The binder, a nanobody, covered a largely acidic surface on a histidine kinase from Bdellovibrionota, possibly a single domain of that protein. This surface comprised a helix near the N-terminus, the loop after it, a C-terminal helix, and neighbouring loops and strand. Structures and binding outcomes alike were computed, and nothing was measured.

Target sequence: MKHISVEEFTTPAVHVVDQNASIDIAFKIMKDNGIRHLPVSDGNQIVGIISERDVMSIYGKSWCDGVLVKDFMNESVLAVNKDDSLGEVAYQLSSNKVGSAIVLNNRNRVYGIFTVTDALNALVEVFVDDAYKRSDLRN

Starting binder: QVQLVESGGGLVQAEGSLRLSCLVSGDISGNNTLGWYRQAPGKQREFVARIASDGDTNYADSVRGRFTISKDNSKKTLYLQMGSLQPEDTAVYYCRLKTEDTYWGQGTQVTVSS

Computed backbone of the complex, before any changes:
């Protein structure tokens, strides 16, 4: 089997949110750009990941005024390189019990986010032959 | 809902050239990676080339130096310029778009005769 890089199945990320930004700002970035996961930065490095699910769990509650991204982000950041093996990265998600990884390019800058959902979609793509012409998975 | 339509395939002699195009029904200037893949008869589909939203390109070793991937955001079109074609390049070529979702084209046949 040929090496399949995690990059092939990674959602690219060109948006990063500051950890001191409000949850409202993170939500707006996600909605305006059609994305469900957002890397979080401290100004120098990625320190977390925040998801649409995280934001929606508290959005609109009366106590959430002034809530910052850092207060709700997932700080368990697994970082991998875009050229790493797809299988190895999926194993790391499972072994570390995390739902996503930050994918870095060869200059250690954010390339994107690889999620458990991305891993499942990769599994489907690798094992479901286009010749079967199936529409049952994502159509 | 994004649609991808490939064109430019055909029959070409060894050492010849072809340019493939992939028209995308949606915007391609945002958060995405576009790529070309190919599948020869009896083989698994394999990576050929990809271009990221920041313009970084990657190529399979078997095509590096012979193929060039590019895109034109205003025309919503991905290209693959294929040079020095060999019979081993014979395959159906597929366009792929990765955003939060993955989209594939229907493919275009490239046949390289000896």
């Amino acid at each position: 089997m040929k090496h399949i890089s995690v990059e092939e199945f990674t959602t690219p990320a060109v948006h990063v949110v500051d950890q001191n930004a409000s949850i409202d700002i993170a939500f707006k970035i996600m909605k305006d750009n059609g994305i469900r996961h957002l890397p979080v930065s401290d100004g120098n490095q990625i320190v977390g990941i925040i998801s649409e699910r995280d934001v929606m769990s508290i959005y609109g509650k009366s106590w959430c005024d002034g809530v910052l991204v850092k207060d709700f982000m997932n700080e368990s950041v697994l970082a991998v390189n875009k050229d790493d093996s797809l299988g190895e990265v999926a194993y790391q998600l499972s072994s570390n019990k995390v739902g996503s990884a930050i994918v870095l390019n060869n200059r250690n800058r954010v390339y994107g986010i690889f999620t458990v959902t991305d891993a499942l979609n990769a599994l489907v793509e690798v094992f479901v032959d286009d010749a079967y012409k199936r529409s049952d998975l994502r159509n | 809902q994004v649609q991808l339509v490939e064109s430019g395939g055909g029959l070409v002699q060894a050492e010849g050239s072809l340019r493939l195009s992939c028209l995308v029904s949606g915007d391609i200037s945002g958060n995405n990676t576009l790529g070309w893949y190919r599948q020869a008869p009896g083989k698994q589909r394999e990576f050929v080339a990809r271009i990221a939203s920041d313009g970084d390109t990657n190529y399979a070793d078997s095509v590096r130096g012979r193929f060039t991937i590019s895109k034109d955001n205003s025309k919503k079109t991905l290209y693959l310029q294929m040079g020095s074609l060999q019979p081993e390049d014979t395959a159906v070529y597929y366009c792929r778009l990765k955003t939060e979702d993955t989209y594939w084209g229907q493919g275009t046949q490239v046949t390289v005769s000896s």

Numbering runs sequentially along each chain, without an antibody scheme. At the outset, binder R50 in CDR2 formed a salt bridge with target E7. In CDR3, binder R96, K98 and E100 paired with target E125, D118 and R36, respectively. CDR1 reached target V14 and Y111, while framework Y37 and W104 lay against target E8 and E125.

## Round 1: T33->L

Introducing T33->L into CDR1 greatly raised the binder's predicted affinity. Threonine had hydrogen-bonded to target Y111, whereas leucine rested against target E7, probably covering the nonpolar stem of that glutamate. Binder R50 and D56 gained salt bridges to target E8 and K82, although binder Y37 and E100 lost some contact with target E8 and R36. This variant became the working design.

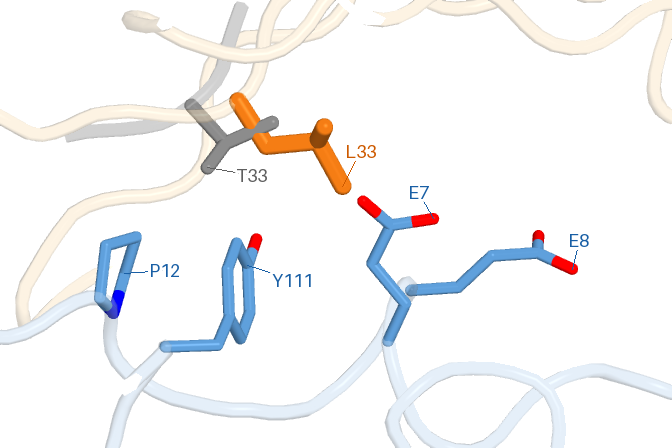
Binder T33->L near target E7, E8, P12 and Y111, with the old side chain gray, the new one orange and target residues blue. Each close-up shows one of several predicted models, with close polar atoms joined by dashes; the text counts only contacts that most of the models share.

## Round 2: T99->G

Predicted affinity for T99->G in CDR3 was essentially unaltered. Both residues only grazed target T11 and P12, suggesting that the threonine side chain contributed little. New contacts elsewhere, including a hydrogen bond from binder K98 to target T11, brought no clear benefit, and the swap was left out.

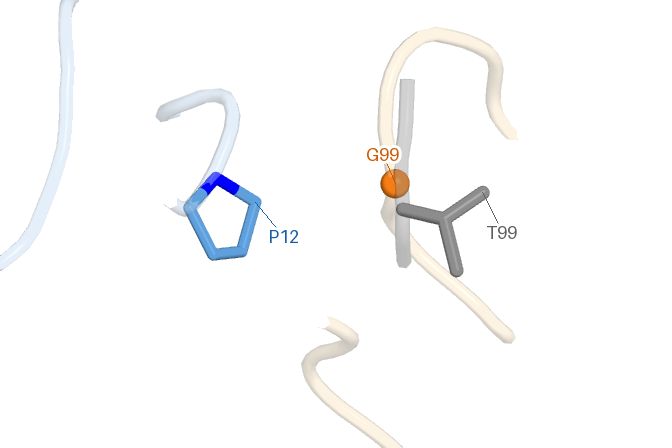
Binder T99->G beside target P12.

## Round 3: R96->K

CDR3 received R96->K, and the outcome for modelled binding was a decline. Lysine kept the salt bridge to target E125 but lost the hydrogen bond to the backbone of target E8, and binder R50 also let go of E8. Arginine's broad guanidinium group apparently linked both target helices in a way that charge alone could not. R96 stayed.

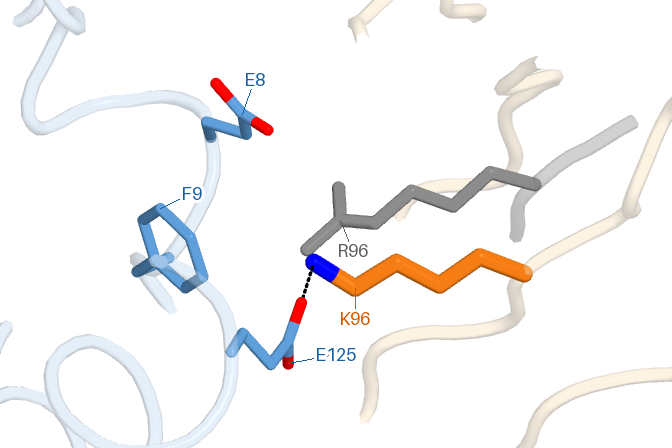
Binder R96->K with target E8, F9 and E125.

## Round 4: N31->D

Introducing N31->D into CDR1 kept predicted affinity about level. The similarly shaped aspartate lay along target P12, A13 and V14 as asparagine had, and its hydrogen bond moved from the backbone of A13 to that of V14. The trade appeared even, and N31 remained.

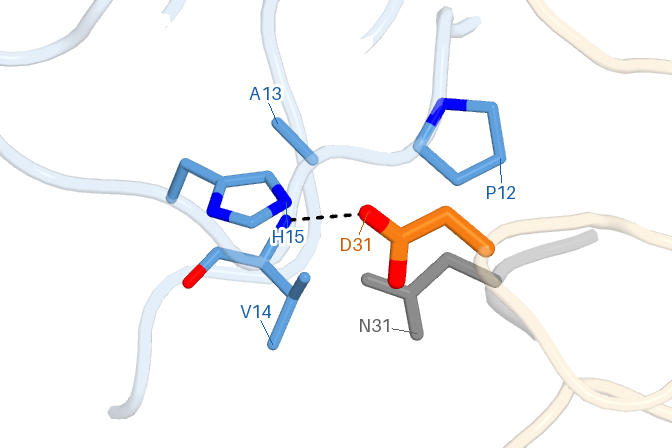
Binder N31->D along target P12, A13, V14 and H15.

## Round 5: R96->H and K98->L

Predicted affinity for R96->H with K98->L was severely compromised. In CDR3, R96 had held target E125 and the E8 backbone, while K98 leaned on target F9. The variant could not be placed reliably on the target. Removing positive charge opposite an acidic surface was a plausible cause, but neither swap could be blamed individually. Both were dropped.

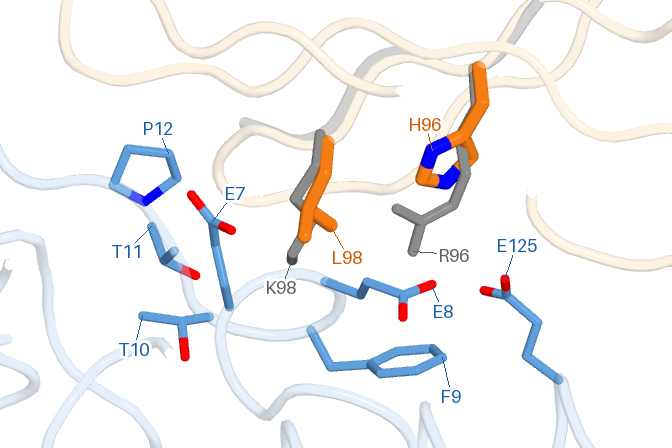
Binder R96->H and K98->L, overlaid on the earlier pose, near target E7 through P12 and E125.

## Round 6: L33->T and T102->S

The binder received L33->T in CDR1 and T102->S in CDR3, and computed binding declined steeply. L33 had rested on target E7, and T102 had only brushed target E125. No dependable complex emerged. Undoing the gain from round 1 probably mattered, though serine's share was not isolated. Neither swap was kept.

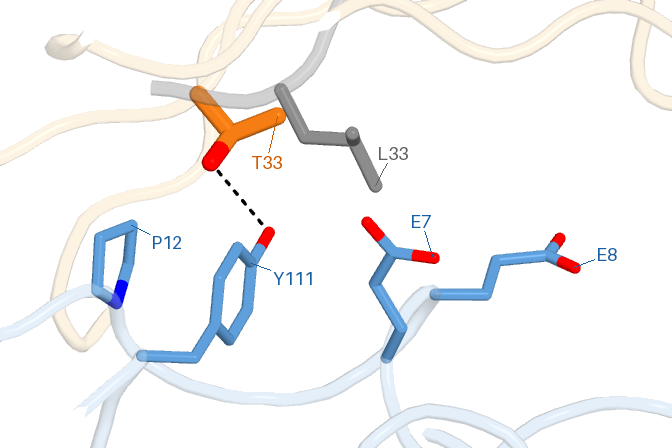
Binder L33->T near target E7, E8, P12 and Y111.

## Round 7: T102->Q

Introducing T102->Q sharply lowered predicted affinity. The longer glutamine skimmed target F9 and N121 instead of E125. Binder R50 lost its packing and salt bridge with target E8, while binder Y37 gained packing on E8 and binder R45 paired with target E125. The faint contacts at position 102 did not explain so large a loss, which may have been indirect. T102 stayed.

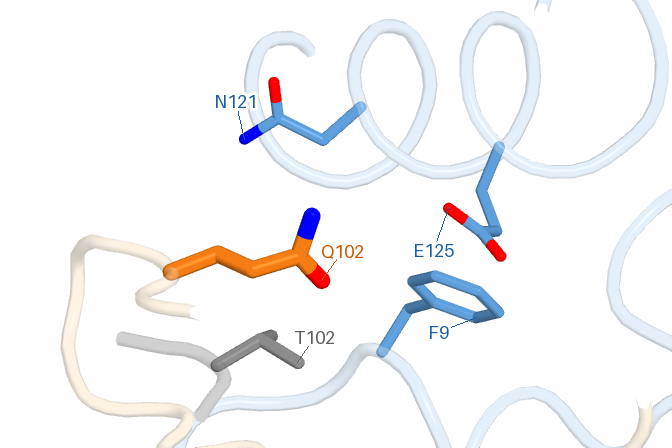
Binder T102->Q with target F9, N121 and E125.

## Round 8: K98->I

Predicted affinity for K98->I was badly compromised. Lysine had lain against target F9, and with isoleucine the binder's placement became uncertain. A branched, uncharged side chain presumably lacked the reach and polar tip to suit this site near target D118. The swap was discarded.

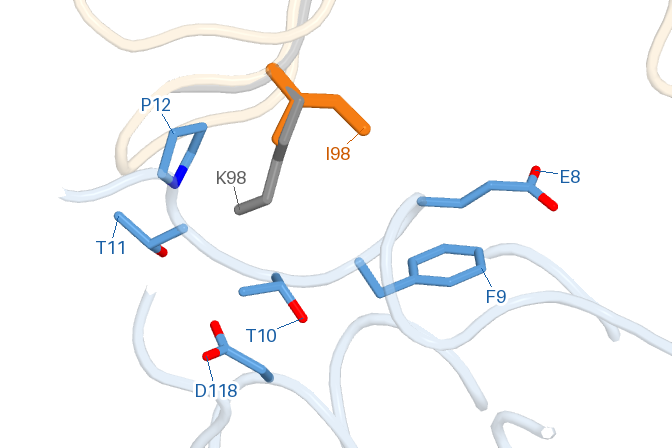
Binder K98->I, overlaid on the earlier pose, near target E8 through P12 and D118.

## Round 9: A52->N and T99->G

The binder received A52->N in CDR2 and T99->G in CDR3, and the predicted outcome was improved binding. Alanine had scarcely reached target E7, but asparagine hydrogen-bonded to it and settled against target Y111. G99 still only grazed target T11 and P12. Binder D54 gained a hydrogen bond to target N105, and binder K98 added packing on target T10. Binder D56 escaped the like charge of target E7 and switched its salt bridge from target K82 to R107.

Because T99->G alone had been neutral, asparagine's amide was the likelier source of the gain, although the swaps may have cooperated. Both entered the working design.

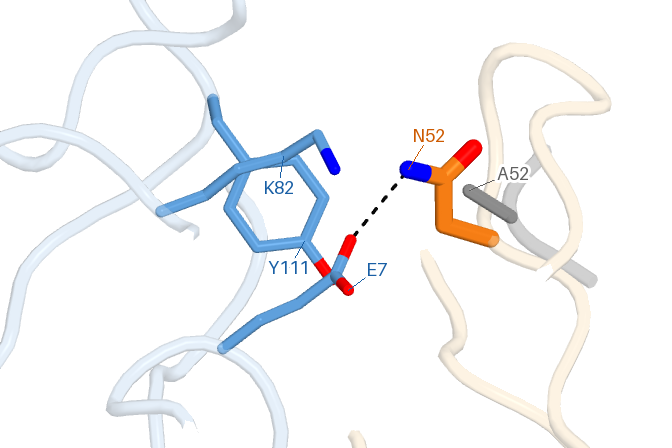
Binder A52->N among target E7, K82 and Y111.

## Round 10: R50->G

Introducing R50->G into CDR2 drastically lowered expected affinity. Arginine had hydrogen-bonded to target S5 and lain across target E7 and E8, forming salt bridges with both. Glycine had no side chain to offer these acids, which probably explained why no convincing binding arrangement was found. R50 was retained.

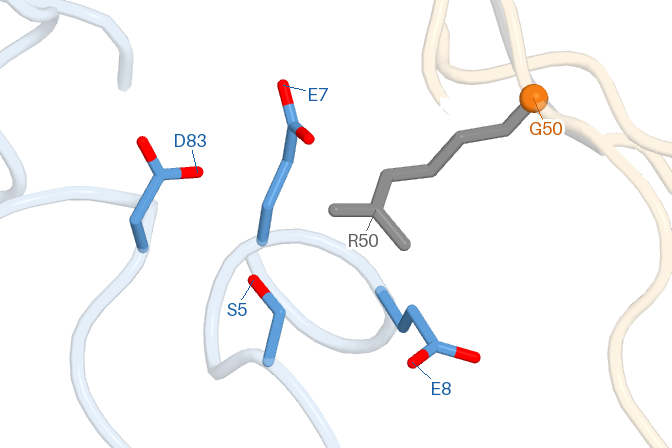
Binder R50->G, overlaid on the earlier pose, with target S5, E7, E8 and D83.

## Round 11: S29->F

Predicted affinity for S29->F in CDR1 was improved. Neither serine nor phenylalanine touched the target consistently, so the contacts did not explain the result. An effect of the bulky ring on loop shape was only a possibility. F29 joined the working design.

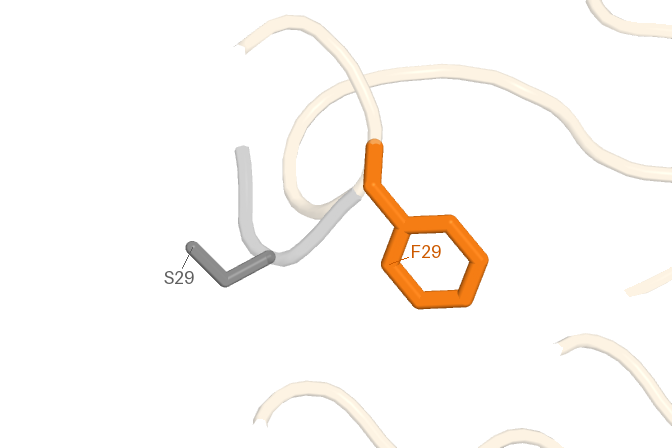
Binder S29->F, with the old binder overlaid on the new pose and no target residue near enough to draw.

## Round 12: K98->R

CDR3 received K98->R, and modelled binding declined. By this stage, lysine lay against target F9 and T10, hydrogen-bonded to T11 and paired with D118. Arginine kept most of this and added a hydrogen bond to the target F9 backbone, while binder R50 gained a salt bridge to target D83. However, the T10 packing disappeared, as did the backbone hydrogen bond from binder G99 to target T11. The larger head group may have disturbed the fit between the loops. K98 stayed.

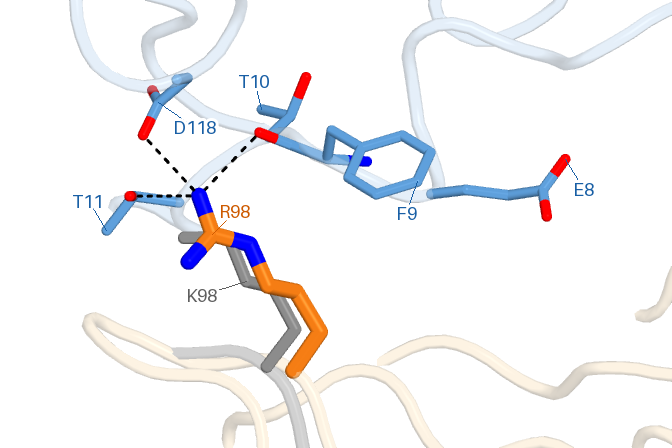
Binder K98->R with target E8 through T11 and D118.

## Round 13: N31->D

Introducing N31->D into the updated working design left predicted affinity much the same. Either residue now simply rested on target V14. As in round 4, this spot seemed indifferent to the added charge, and the swap was not adopted.

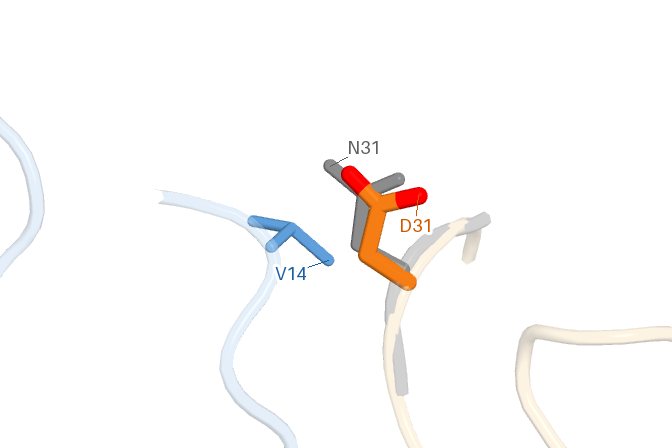
Binder N31->D beside target V14.

## Round 14: D54->E

Computed affinity for D54->E in CDR2 was effectively unaltered. Glutamate preserved the hydrogen bond to target N105 and added packing against it. Either length of acidic side chain apparently served, so D54 remained.

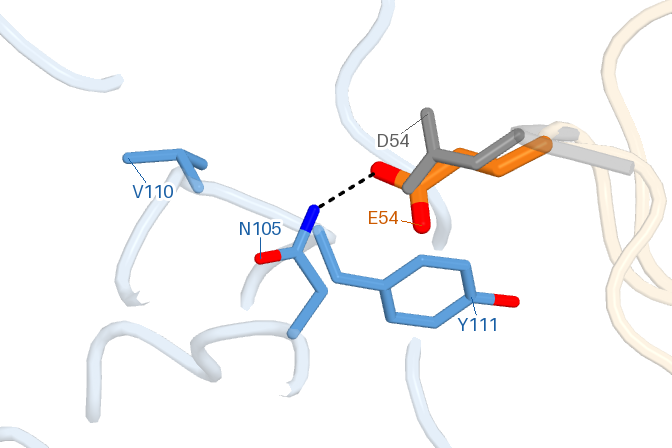
Binder D54->E near target N105, V110 and Y111.

## Round 15: N58->S

CDR2 received N58->S, with no appreciable change in predicted binding. Asparagine had made glancing contact with target E7, K82 and D83, and the smaller serine brushed only E7. Those peripheral contacts probably carried little weight. The working design kept N58.

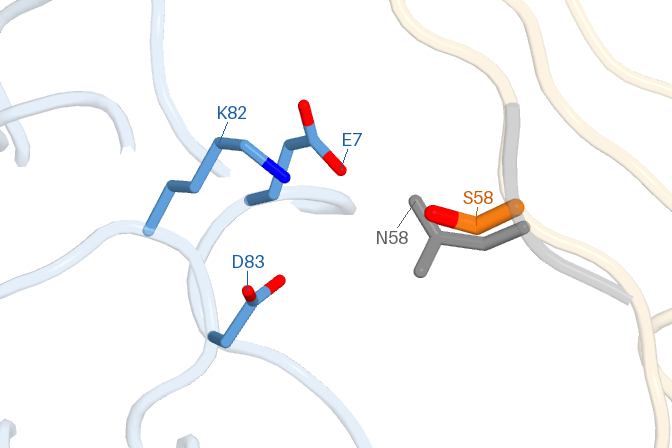
Binder N58->S near target E7, K82 and D83.

## Round 16: K98->A

Introducing K98->A greatly lowered predicted affinity and left the binder without a well-defined position. A methyl group could presumably replace neither lysine's packing on target F9 and T10 nor its polar links to T11 and D118. The swap was rejected.

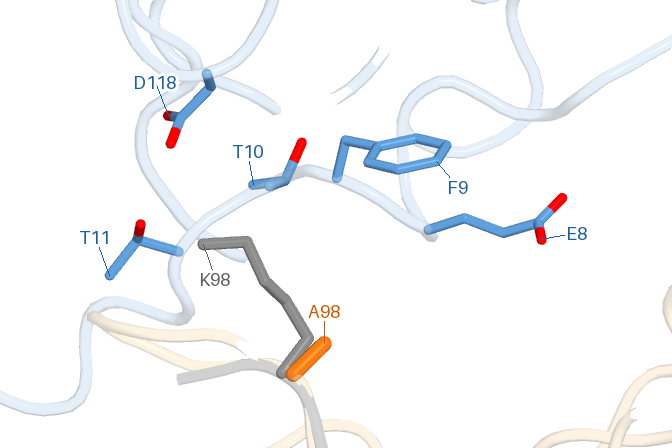
Binder K98->A, overlaid on the earlier pose, with target E8 through T11 and D118.

## Round 17: L33->R

Expected affinity for L33->R in CDR1 was heavily compromised. Leucine had nestled against target E7 and E8, yet arginine gave no trustworthy complex despite its complementary charge. It may have crowded a site already served by binder R50 and R96, adding repulsion among positive groups. L33 stayed.

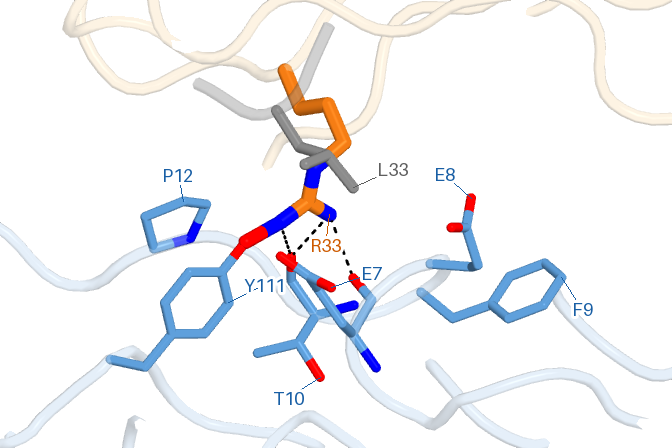
Binder L33->R, overlaid on the earlier pose, near target E7 through T10, P12 and Y111.

## The resulting design

The best design was the working design from round 11, carrying S29->F, T33->L, A52->N and T99->G. Its predicted binding was far better than that of the start, and its interface was modelled with confidence.

Final binder: QVQLVESGGGLVQAEGSLRLSCLVSGDIFGNNLLGWYRQAPGKQREFVARINSDGDTNYADSVRGRFTISKDNSKKTLYLQMGSLQPEDTAVYYCRLKGEDTYWGQGTQVTVSS

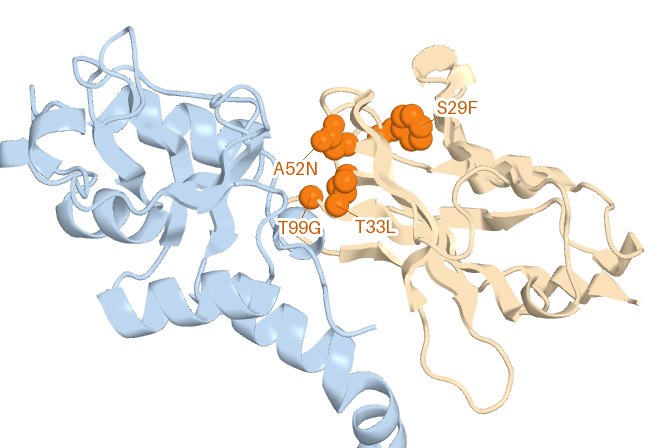
The final complex, with the target pale blue, the binder pale orange and side chains that differ from the start as orange spheres.

## What the predictions favored

The predictions favored well-fitted positive side chains against the target's acids. Binder R50 engaged target E7 and E8, binder R96 linked target E125 to the E8 backbone, and binder K98 ran along target F9 to T11 and reached D118. Beside them, the preferred binder had a nonpolar leucine at 33 against target E7 and E8, and a hydrogen-bonding asparagine at 52, introduced together with glycine at 99. Phenylalanine at 29 helped for reasons that remained unclear. Binder Y37, R45, E100 and W104 also contacted the target but were never varied.

Binder positions 31, 54 and 58 tolerated conservative swaps. The changes to avoid were stripping away the central basic side chains, exchanging arginine and lysine at 96 or 98, and placing arginine at 33 or glutamine at 102. Even on this acidic surface, predicted binding depended on the shape and position of a side chain as well as its charge.